The target is a NADAR domain-containing protein from Sordariomycetes: MVSSIVSTAFASQAEVQGSSHESGGNGGKVDETAGQASSSGVITLIMVIYIFRGHPYDTWDKRHVLAYFTSPDLPDFHETVHTQYKEEERRWVLDRMHREVKWYESRTYLNHVHAGAVKVARGQEMVPVDILAATPVGERPSDWNCQTFLYEGMQELVNRGFQTQEWYDSVTDEMLDKLLDGTLG

The starting design is a 63-residue minibinder: MPKKLKDYLTKEEIEKLIKHGLITESSINYYLSEDLEKKNGKGSKQFLEKIAKKLKERLKEKE

The two are predicted to dock like this:
Amino acid sequence: MVSSIVSTAFASQAEVQGSSHESGGNGGKVDETAGQASSSGVITLIMVIYIFRGHPYDTWDKRHVLAYFTSPDLPDFHETVHTQYKEEERRWVLDRMHREVKWYESRTYLNHVHAGAVKVARGQEMVPVDILAATPVGERPSDWNCQTFLYEGMQELVNRGFQTQEWYDSVTDEMLDKLLDGTLG
Amino acid sequence: MPKKLKDYLTKEEIEKLIKHGLITESSINYYLSEDLEKKNGKGSKQFLEKIAKKLKERLKEKE
Repeated sequence: MVSSIVSTAFASQAEVQGSSHESGGNGGKVDETAGQASSSGVITLIMVIYIFRGHPYDTWDKRHVLAYFTSPDLPDFHETVHTQYKEEERRWVLDRMHREVKWYESRTYLNHVHAGAVKVARGQEMVPVDILAATPVGERPSDWNCQTFLYEGMQELVNRGFQTQEWYDSVTDEMLDKLLDGTLG
Repeated sequence: MPKKLKDYLTKEEIEKLIKHGLITESSINYYLSEDLEKKNGKGSKQFLEKIAKKLKERLKEKE
């Protein structure tokens, strides 16, 4: 409920900054063949989790979250992944953006988590993003939301060998701290 | 079957958390699906215990 208000304002702001989200998450759009040979055969992705205030209720469980990927090796690589609840359809819908967005400039921005680096082979840059995006969103329990989406997606990164359990423990611990940050009272 | 956040807090702690605006009555029923429990190896119990611990720490800062 609260995340739909934040998501609506957030999605409108994001859509103004770029075209609508695209669901095609395979890595074919990044130029896999333009890079250097051996020293540039590994691409570093940087994952950041952004957290936004809820409205009208801004408790930790009502705050919206999303994952944002960039790469120091690929200046044009900007990928946003999150879910939004569509009230009209009464379902969660995957929302992806393939454009640079300065999420820290959003009116509802609260804080973020530096979720570290993901190493991939050149030409496979979209794979970690696609893994998160493949998290099932249809017919989920009533307790499931945008935060659960990320917990499940990050666990799959670990399961697929892109991250470790230690990474998962550390990132989710910091995410919980920051979700609880600035709670009223 | 699924554990909820309220299962890791006393009635007194819940009342104080609500009083200080750290949770709502709806958020005490927060829980994780069985799918996440199976995938992360730690289970919803450990994750909810961590949330409850952090909430109690924040409560002590308010009091």

All structures and binding effects here are computed predictions, with no experimental measurements behind them.

At the outset, binder loops gather around target Trp60, a short binder helix lies against target Tyr151, Glu152 and Gln155, and the binder's last helix covers target Leu176 and Leu180 and the aspartates beside them. Swaps are always in the binder, and each mutant is built on and compared with the working design, the best so far.

## Mutant 1: Ser33Ala/Lys50Phe

Ser33Ala/Lys50Phe weakens the modelled interaction. Ser33 only grazes the target, while Lys50 lies against target Asp173 and Leu176. Phenylalanine removes a positive charge beside an acid, a plausible cost, but the mutant has no reliable pose and neither swap is tested alone.

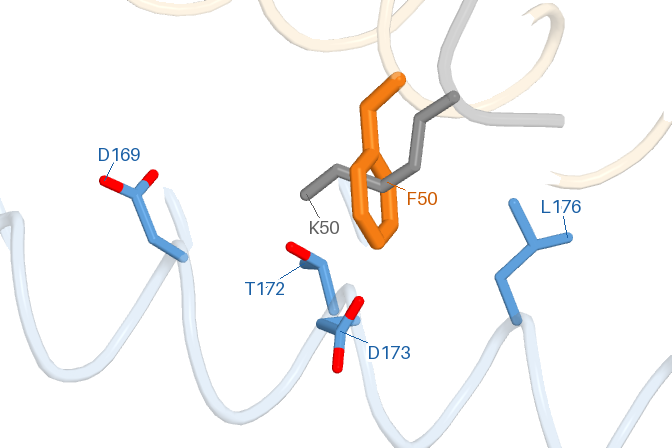
Lys50Phe near target Asp169, Thr172, Asp173 and Leu176, with the old side chain gray, the new one orange and target residues blue. Throughout, dashed lines are the polar contacts of just the one model drawn; only those that persist from model to model count as bonds in the text.

## Mutant 2: Tyr31Met/Leu36Tyr

With Tyr31Met/Leu36Tyr, the modelled interaction stays about the same. Loop position 31 trades target Asp143 for Pro141. On the short helix, Tyr36 keeps the contact with target Glu152, loses Tyr151 and hydrogen-bonds to Tyr168. Gains and losses may cancel, and neither swap is kept.

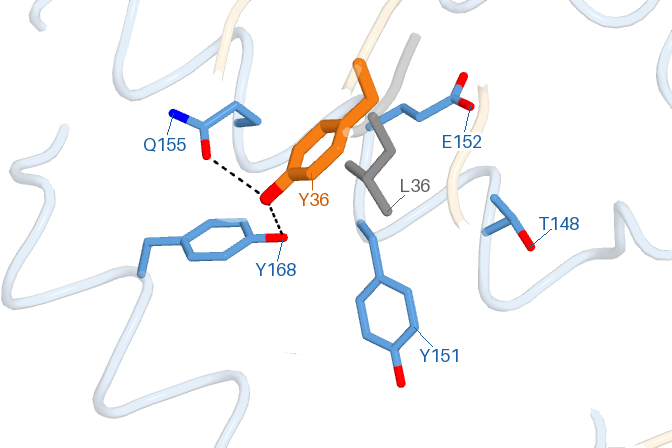
Leu36Tyr among target Tyr151, Glu152, Gln155 and Tyr168.

## Mutant 3: Leu32His/Lys62Asn

Leu32His/Lys62Asn makes little difference to the modelled interaction. Position 32 goes from brushing target Tyr151 to brushing Tyr168, and binder position 62 gives up a faint contact with the target's C-terminus. Elsewhere, binder Ser26 gains a hydrogen bond to target Lys62, while binder Ser27 leaves target Asp61.

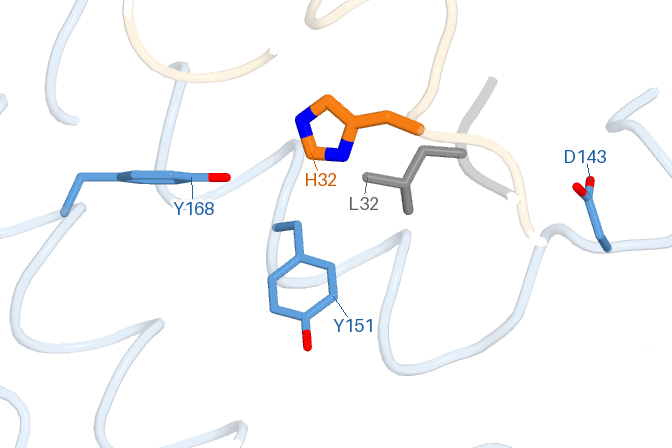
Leu32His with target Asp143, Tyr151 and Tyr168.

## Mutant 4: Leu22Asn/Ser27Arg

After Leu22Asn/Ser27Arg, the modelled interaction gets weaker. In the binder's long loop, Leu22 rests on target Thr183 and Ser27 on target Asp61. Arginine might complement that acid, but it could be too bulky, and asparagine sacrifices hydrophobic surface. Without a dependable pose, both explanations are guesses.

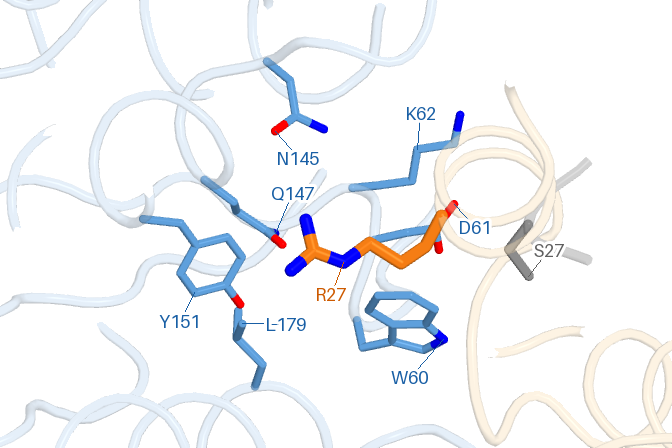
Ser27Arg laid onto the working design's pose, near target Trp60, Asp61 and Gln147.

## Mutant 5: Leu5Met/Tyr30Phe

Leu5Met/Tyr30Phe gives a weaker modelled interaction. Both original residues sit against target Trp60, and the mutant cannot be placed with confidence. Even these conservative swaps may disturb the fit, since methionine is more flexible than leucine and phenylalanine lacks tyrosine's hydrogen-bonding hydroxyl.

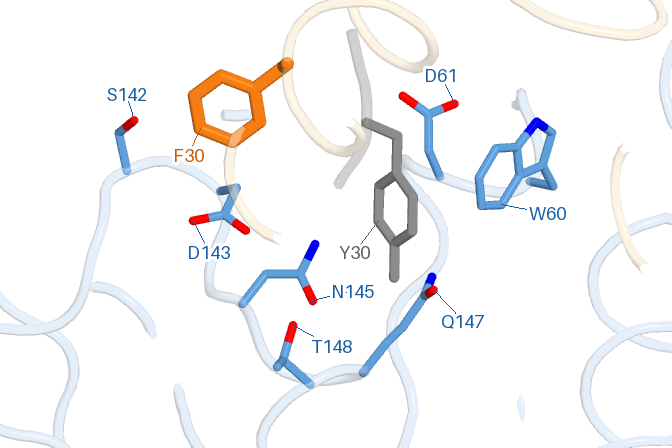
Tyr30Phe overlaid on the working design's pose, with target Trp60, Asp61, Gln147 and Thr148.

## Mutant 6: Gly21Asp/Glu25Thr

Gly21Asp/Glu25Thr leaves the modelled interaction essentially unchanged. Loop position 21 skims target Thr183 and Leu184 before and after, and position 25 has no lasting contact either way, so both look peripheral. Binder Ser33 picks up target Pro141 without evident benefit.

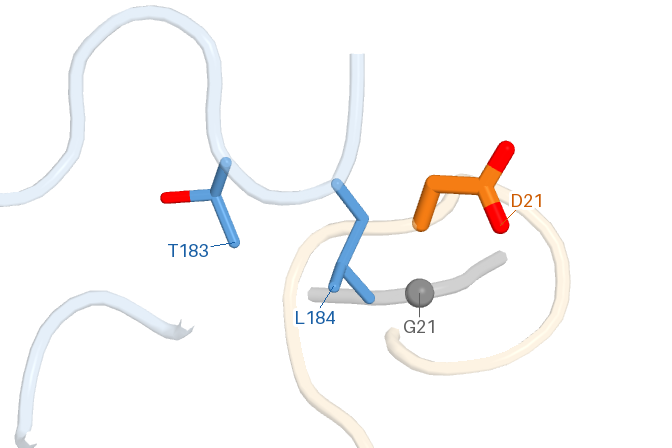
Gly21Asp beside target Thr183 and Leu184.

## Mutant 7: His20Tyr/Leu22Val

Under His20Tyr/Leu22Val, the modelled interaction holds roughly steady. Either ring at position 20, in the first helix, only grazes target Leu184. Val22 loses leucine's packing against target Thr183 and just reaches Trp60 and Leu180, which suggests the Thr183 contact is dispensable.

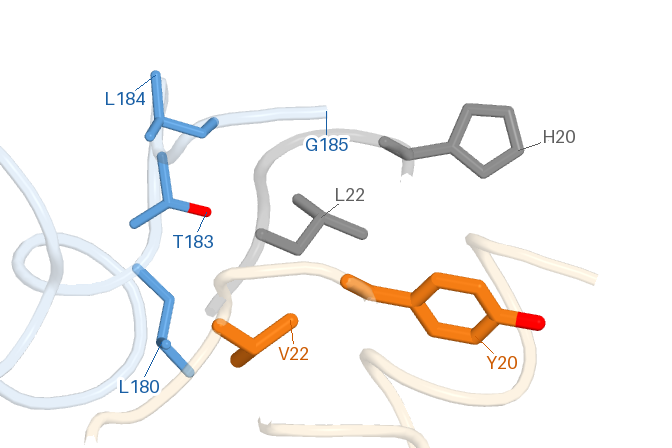
Leu22Val and His20Tyr near target Leu180, Thr183, Leu184 and Gly185.

## Mutant 8: Ser26Asp/Lys62Thr

Ser26Asp/Lys62Thr has no clear effect on the modelled interaction. Binder Ser26 lies near target Lys62, but aspartate forms no salt bridge there and instead brushes target Ser3. Binder position 62 stays at the fringe of the target's C-terminus.

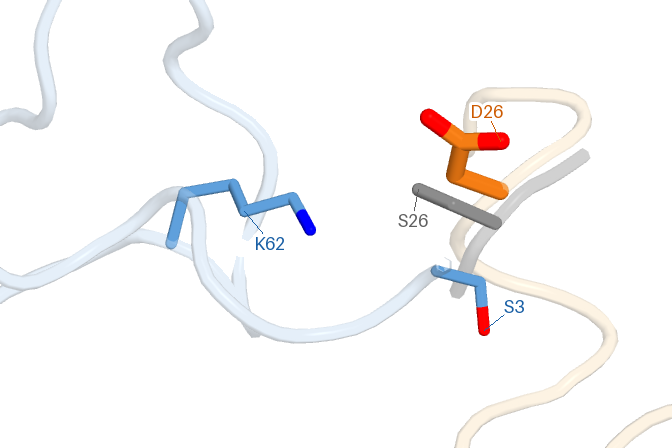
Ser26Asp with target Ser3 and Lys62.

## Mutant 9: Leu55His/Lys62Leu

With Leu55His/Lys62Leu, the modelled interaction weakens. Leu55, on the last helix, makes a hydrophobic contact with target Leu180, and the mutant has no trustworthy pose. Because binder position 62 tolerates asparagine and threonine, the polar histidine is the likelier cause, though Leu62 cannot be excluded.

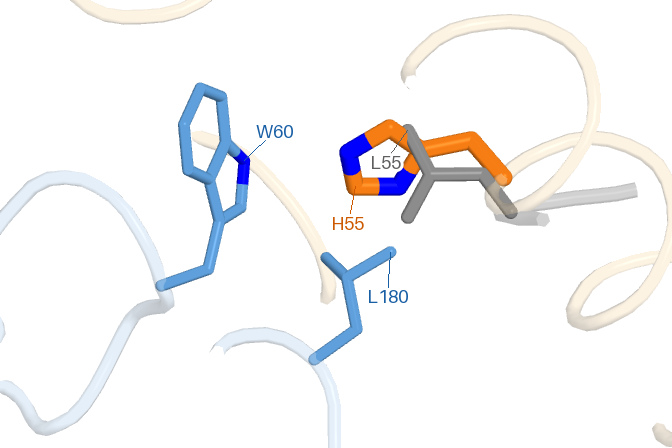
Leu55His next to target Trp60 and Leu180.

## Mutant 10: Lys50His/Lys54Glu

Lys50His/Lys54Glu makes the modelled interaction weaker. Lys54 lays its hydrocarbon stem along target Leu176 and Leu180 and forms salt bridges with Asp173 and Asp177. Glutamate would face like charges, while a mostly neutral His50 removes another positive charge nearby. Repulsion is plausible, although no reliable pose shows it. The starting sequence is still the working design.

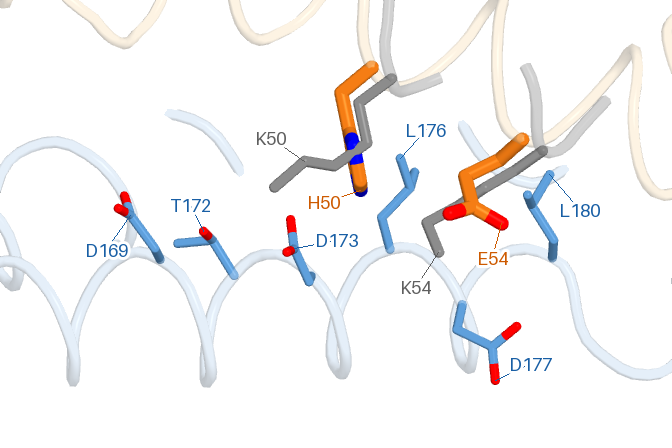
Lys54Glu and Lys50His facing target Asp173, Leu176, Asp177 and Leu180.

## Mutant 11: Leu36Phe/Phe47Leu

With Leu36Phe/Phe47Leu, the modelled interaction gets stronger. Phe36 keeps target Glu152 and exchanges Tyr151 for Gln155, while Leu47 keeps target Tyr151 and exchanges Leu176 for Thr172. Binder Asn40 also gains a hydrogen bond to target Asn159.

In effect, an aromatic ring moves from the last helix to the short one, which may let both sit more snugly. The credit belongs to the pair, and both swaps enter the working design.

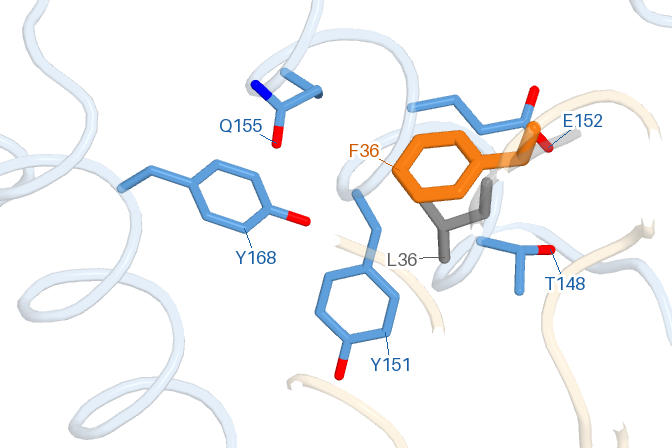
Leu36Phe among target Tyr151, Glu152, Gln155 and Tyr168.

## Mutant 12: Ile51Val/Lys54Phe

Ile51Val/Lys54Phe leaves the modelled interaction far weaker. Ile51 spans target Trp60 and Leu176, and valine shortens it by a carbon. Phenylalanine at 54 could suit the target's leucines but cannot replace the salt bridges to Asp173 and Asp177. No convincing pose emerges, and both losses may contribute.

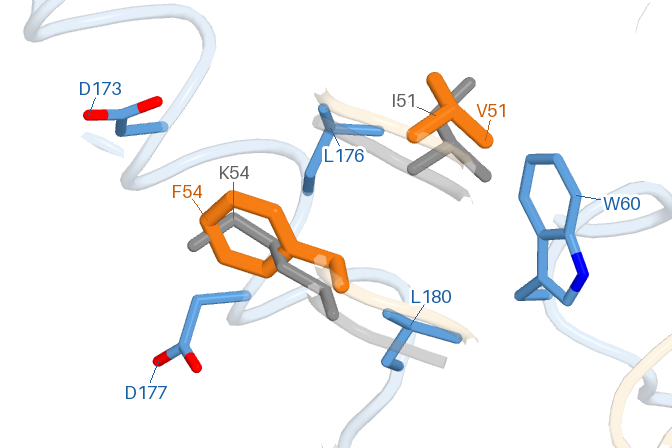
Lys54Phe and Ile51Val with target Trp60, Asp173, Leu176 and Asp177.

## Mutant 13: Leu22Phe/Ile51Val

Leu22Phe/Ile51Val weakens the modelled interaction. In the current working design, the Leu22 backbone hydrogen-bonds to target Trp60, whereas Phe22 merely skims Thr59 and Trp60. Val51 retains isoleucine's partners. Farther off, binder Ser33 and Asn40 lose their hydrogen bonds to target Arg140 and Asn159, and Phe36 leaves target Gln155, suggesting a broader shift in the fit.

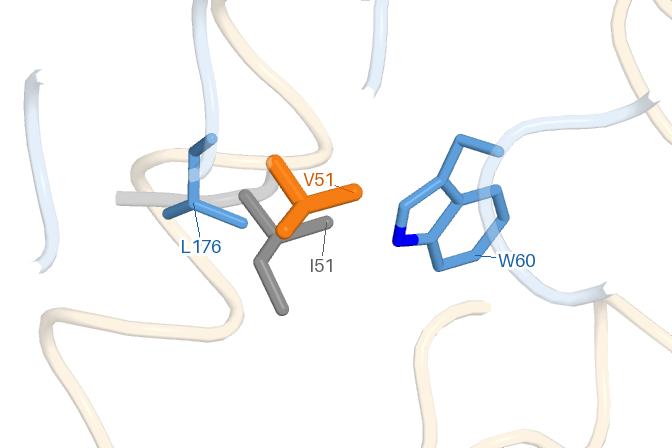
Ile51Val beside target Trp60 and Leu176.

## Mutant 14: Leu22Tyr/Ile51Val

For Leu22Tyr/Ile51Val, the modelled interaction is again weaker. Tyr22 settles against target Thr183 and Leu184 without the backbone bond to Trp60. Val51 keeps its partners, but binder Leu5 loses target Trp60, and the Phe36 contact with Gln155 and Asn40 bond to Asn159 disappear again. The shared valine, a bulky ring at 22, or both could be responsible.

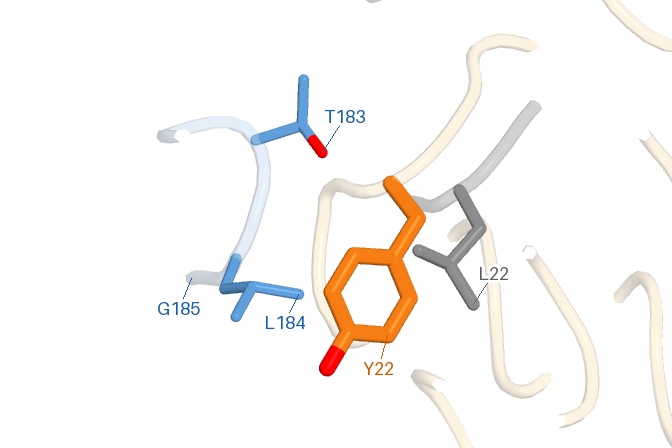
Leu22Tyr near target Thr183, Leu184 and Gly185.

## Mutant 15: Leu32Phe/Gly43Glu

Leu32Phe/Gly43Glu makes the modelled interaction much stronger. Leu32 by now rests on target Thr148 and Tyr151, and phenylalanine extends that coverage to Glu152. Glu43 reaches target Gln155, where glycine has no steady contact.

The neighboring loop adjusts too. Binder Tyr30 adds target Asp61, Tyr31 moves from target Asp143 to Trp144, and the Ser33 backbone hydrogen-bonds to target Glu152. The broad ring may seat this loop while glutamate, a better helix former than glycine, steadies the last helix. Their contributions cannot be separated, and both are carried forward.

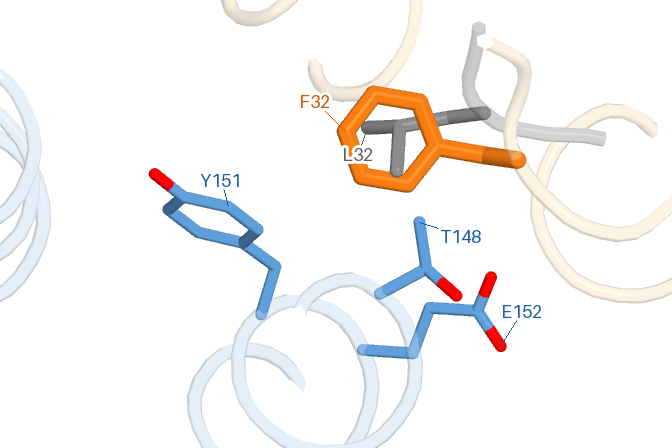
Leu32Phe with target Thr148, Tyr151 and Glu152.

## Mutant 16: Ser27Gln/Ile51Asn

After Ser27Gln/Ile51Asn, the modelled interaction weakens sharply. Ser27 fits against target Trp60 and Asp61, where glutamine may be too long. Asparagine at 51 would put a polar amide against the hydrophobic target Trp60 and Leu176. The mutant lacks a reliable pose, so these reasons are inferred, and neither swap is kept.

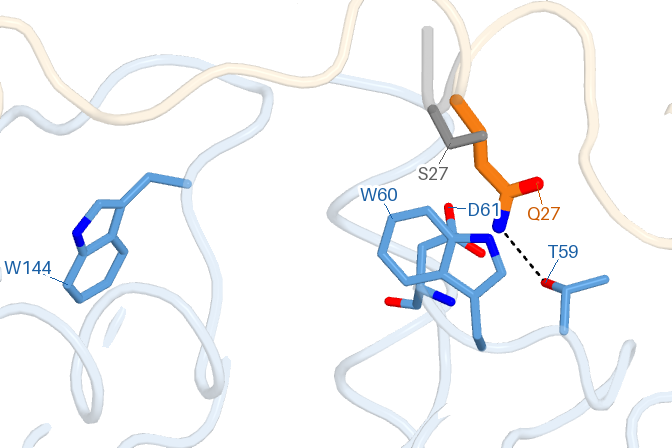
Ser27Gln near target Thr59, Trp60, Asp61 and Trp144.

## What this target wants

The best design carries Leu32Phe/Leu36Phe/Gly43Glu/Phe47Leu, with a confidently predicted interface and a far stronger modelled interaction than the start: MPKKLKDYLTKEEIEKLIKHGLITESSINYYFSEDFEKKNGKESKQLLEKIAKKLKERLKEKE

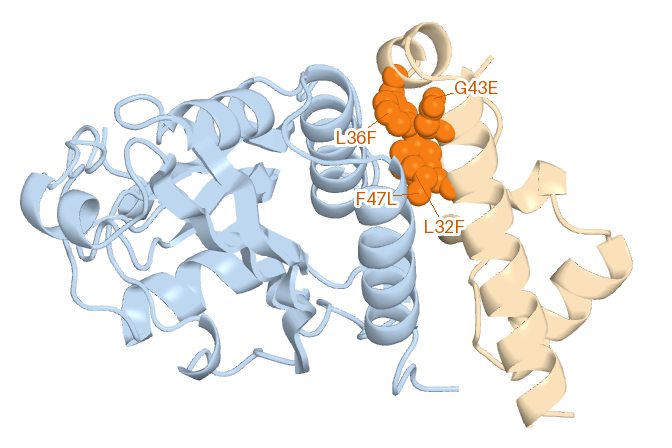
The final complex, with the target pale blue, the binder pale orange and the changed side chains as orange spheres.

The predictions favor broad packing along the target helix bearing Tyr151, Glu152 and Gln155, supplied by phenylalanines at binder positions 32 and 36 together with Glu43 and Leu47. Binder Ser33 and Asn40 add hydrogen bonds along the same helix.

Around target Trp60, they favor aliphatic side chains at binder positions 5, 22 and 51, a small serine at 27, and Tyr30, which in the final model also hydrogen-bonds to target Gln147. The target stretch from Asp173 to Asp181 mixes acids with leucines, and it suits the long, positively charged side chains of binder Lys50, Lys54 and Arg58.

The predictions argue against removing the charges at 50 and 54, putting polar residues at 51 or 55, enlarging 27, or combining a ring at 22 with a shorter 51, although each warning rests on paired swaps. The changes tried at fringe positions 20, 21, 25, 26 and 62 bring no predicted gain.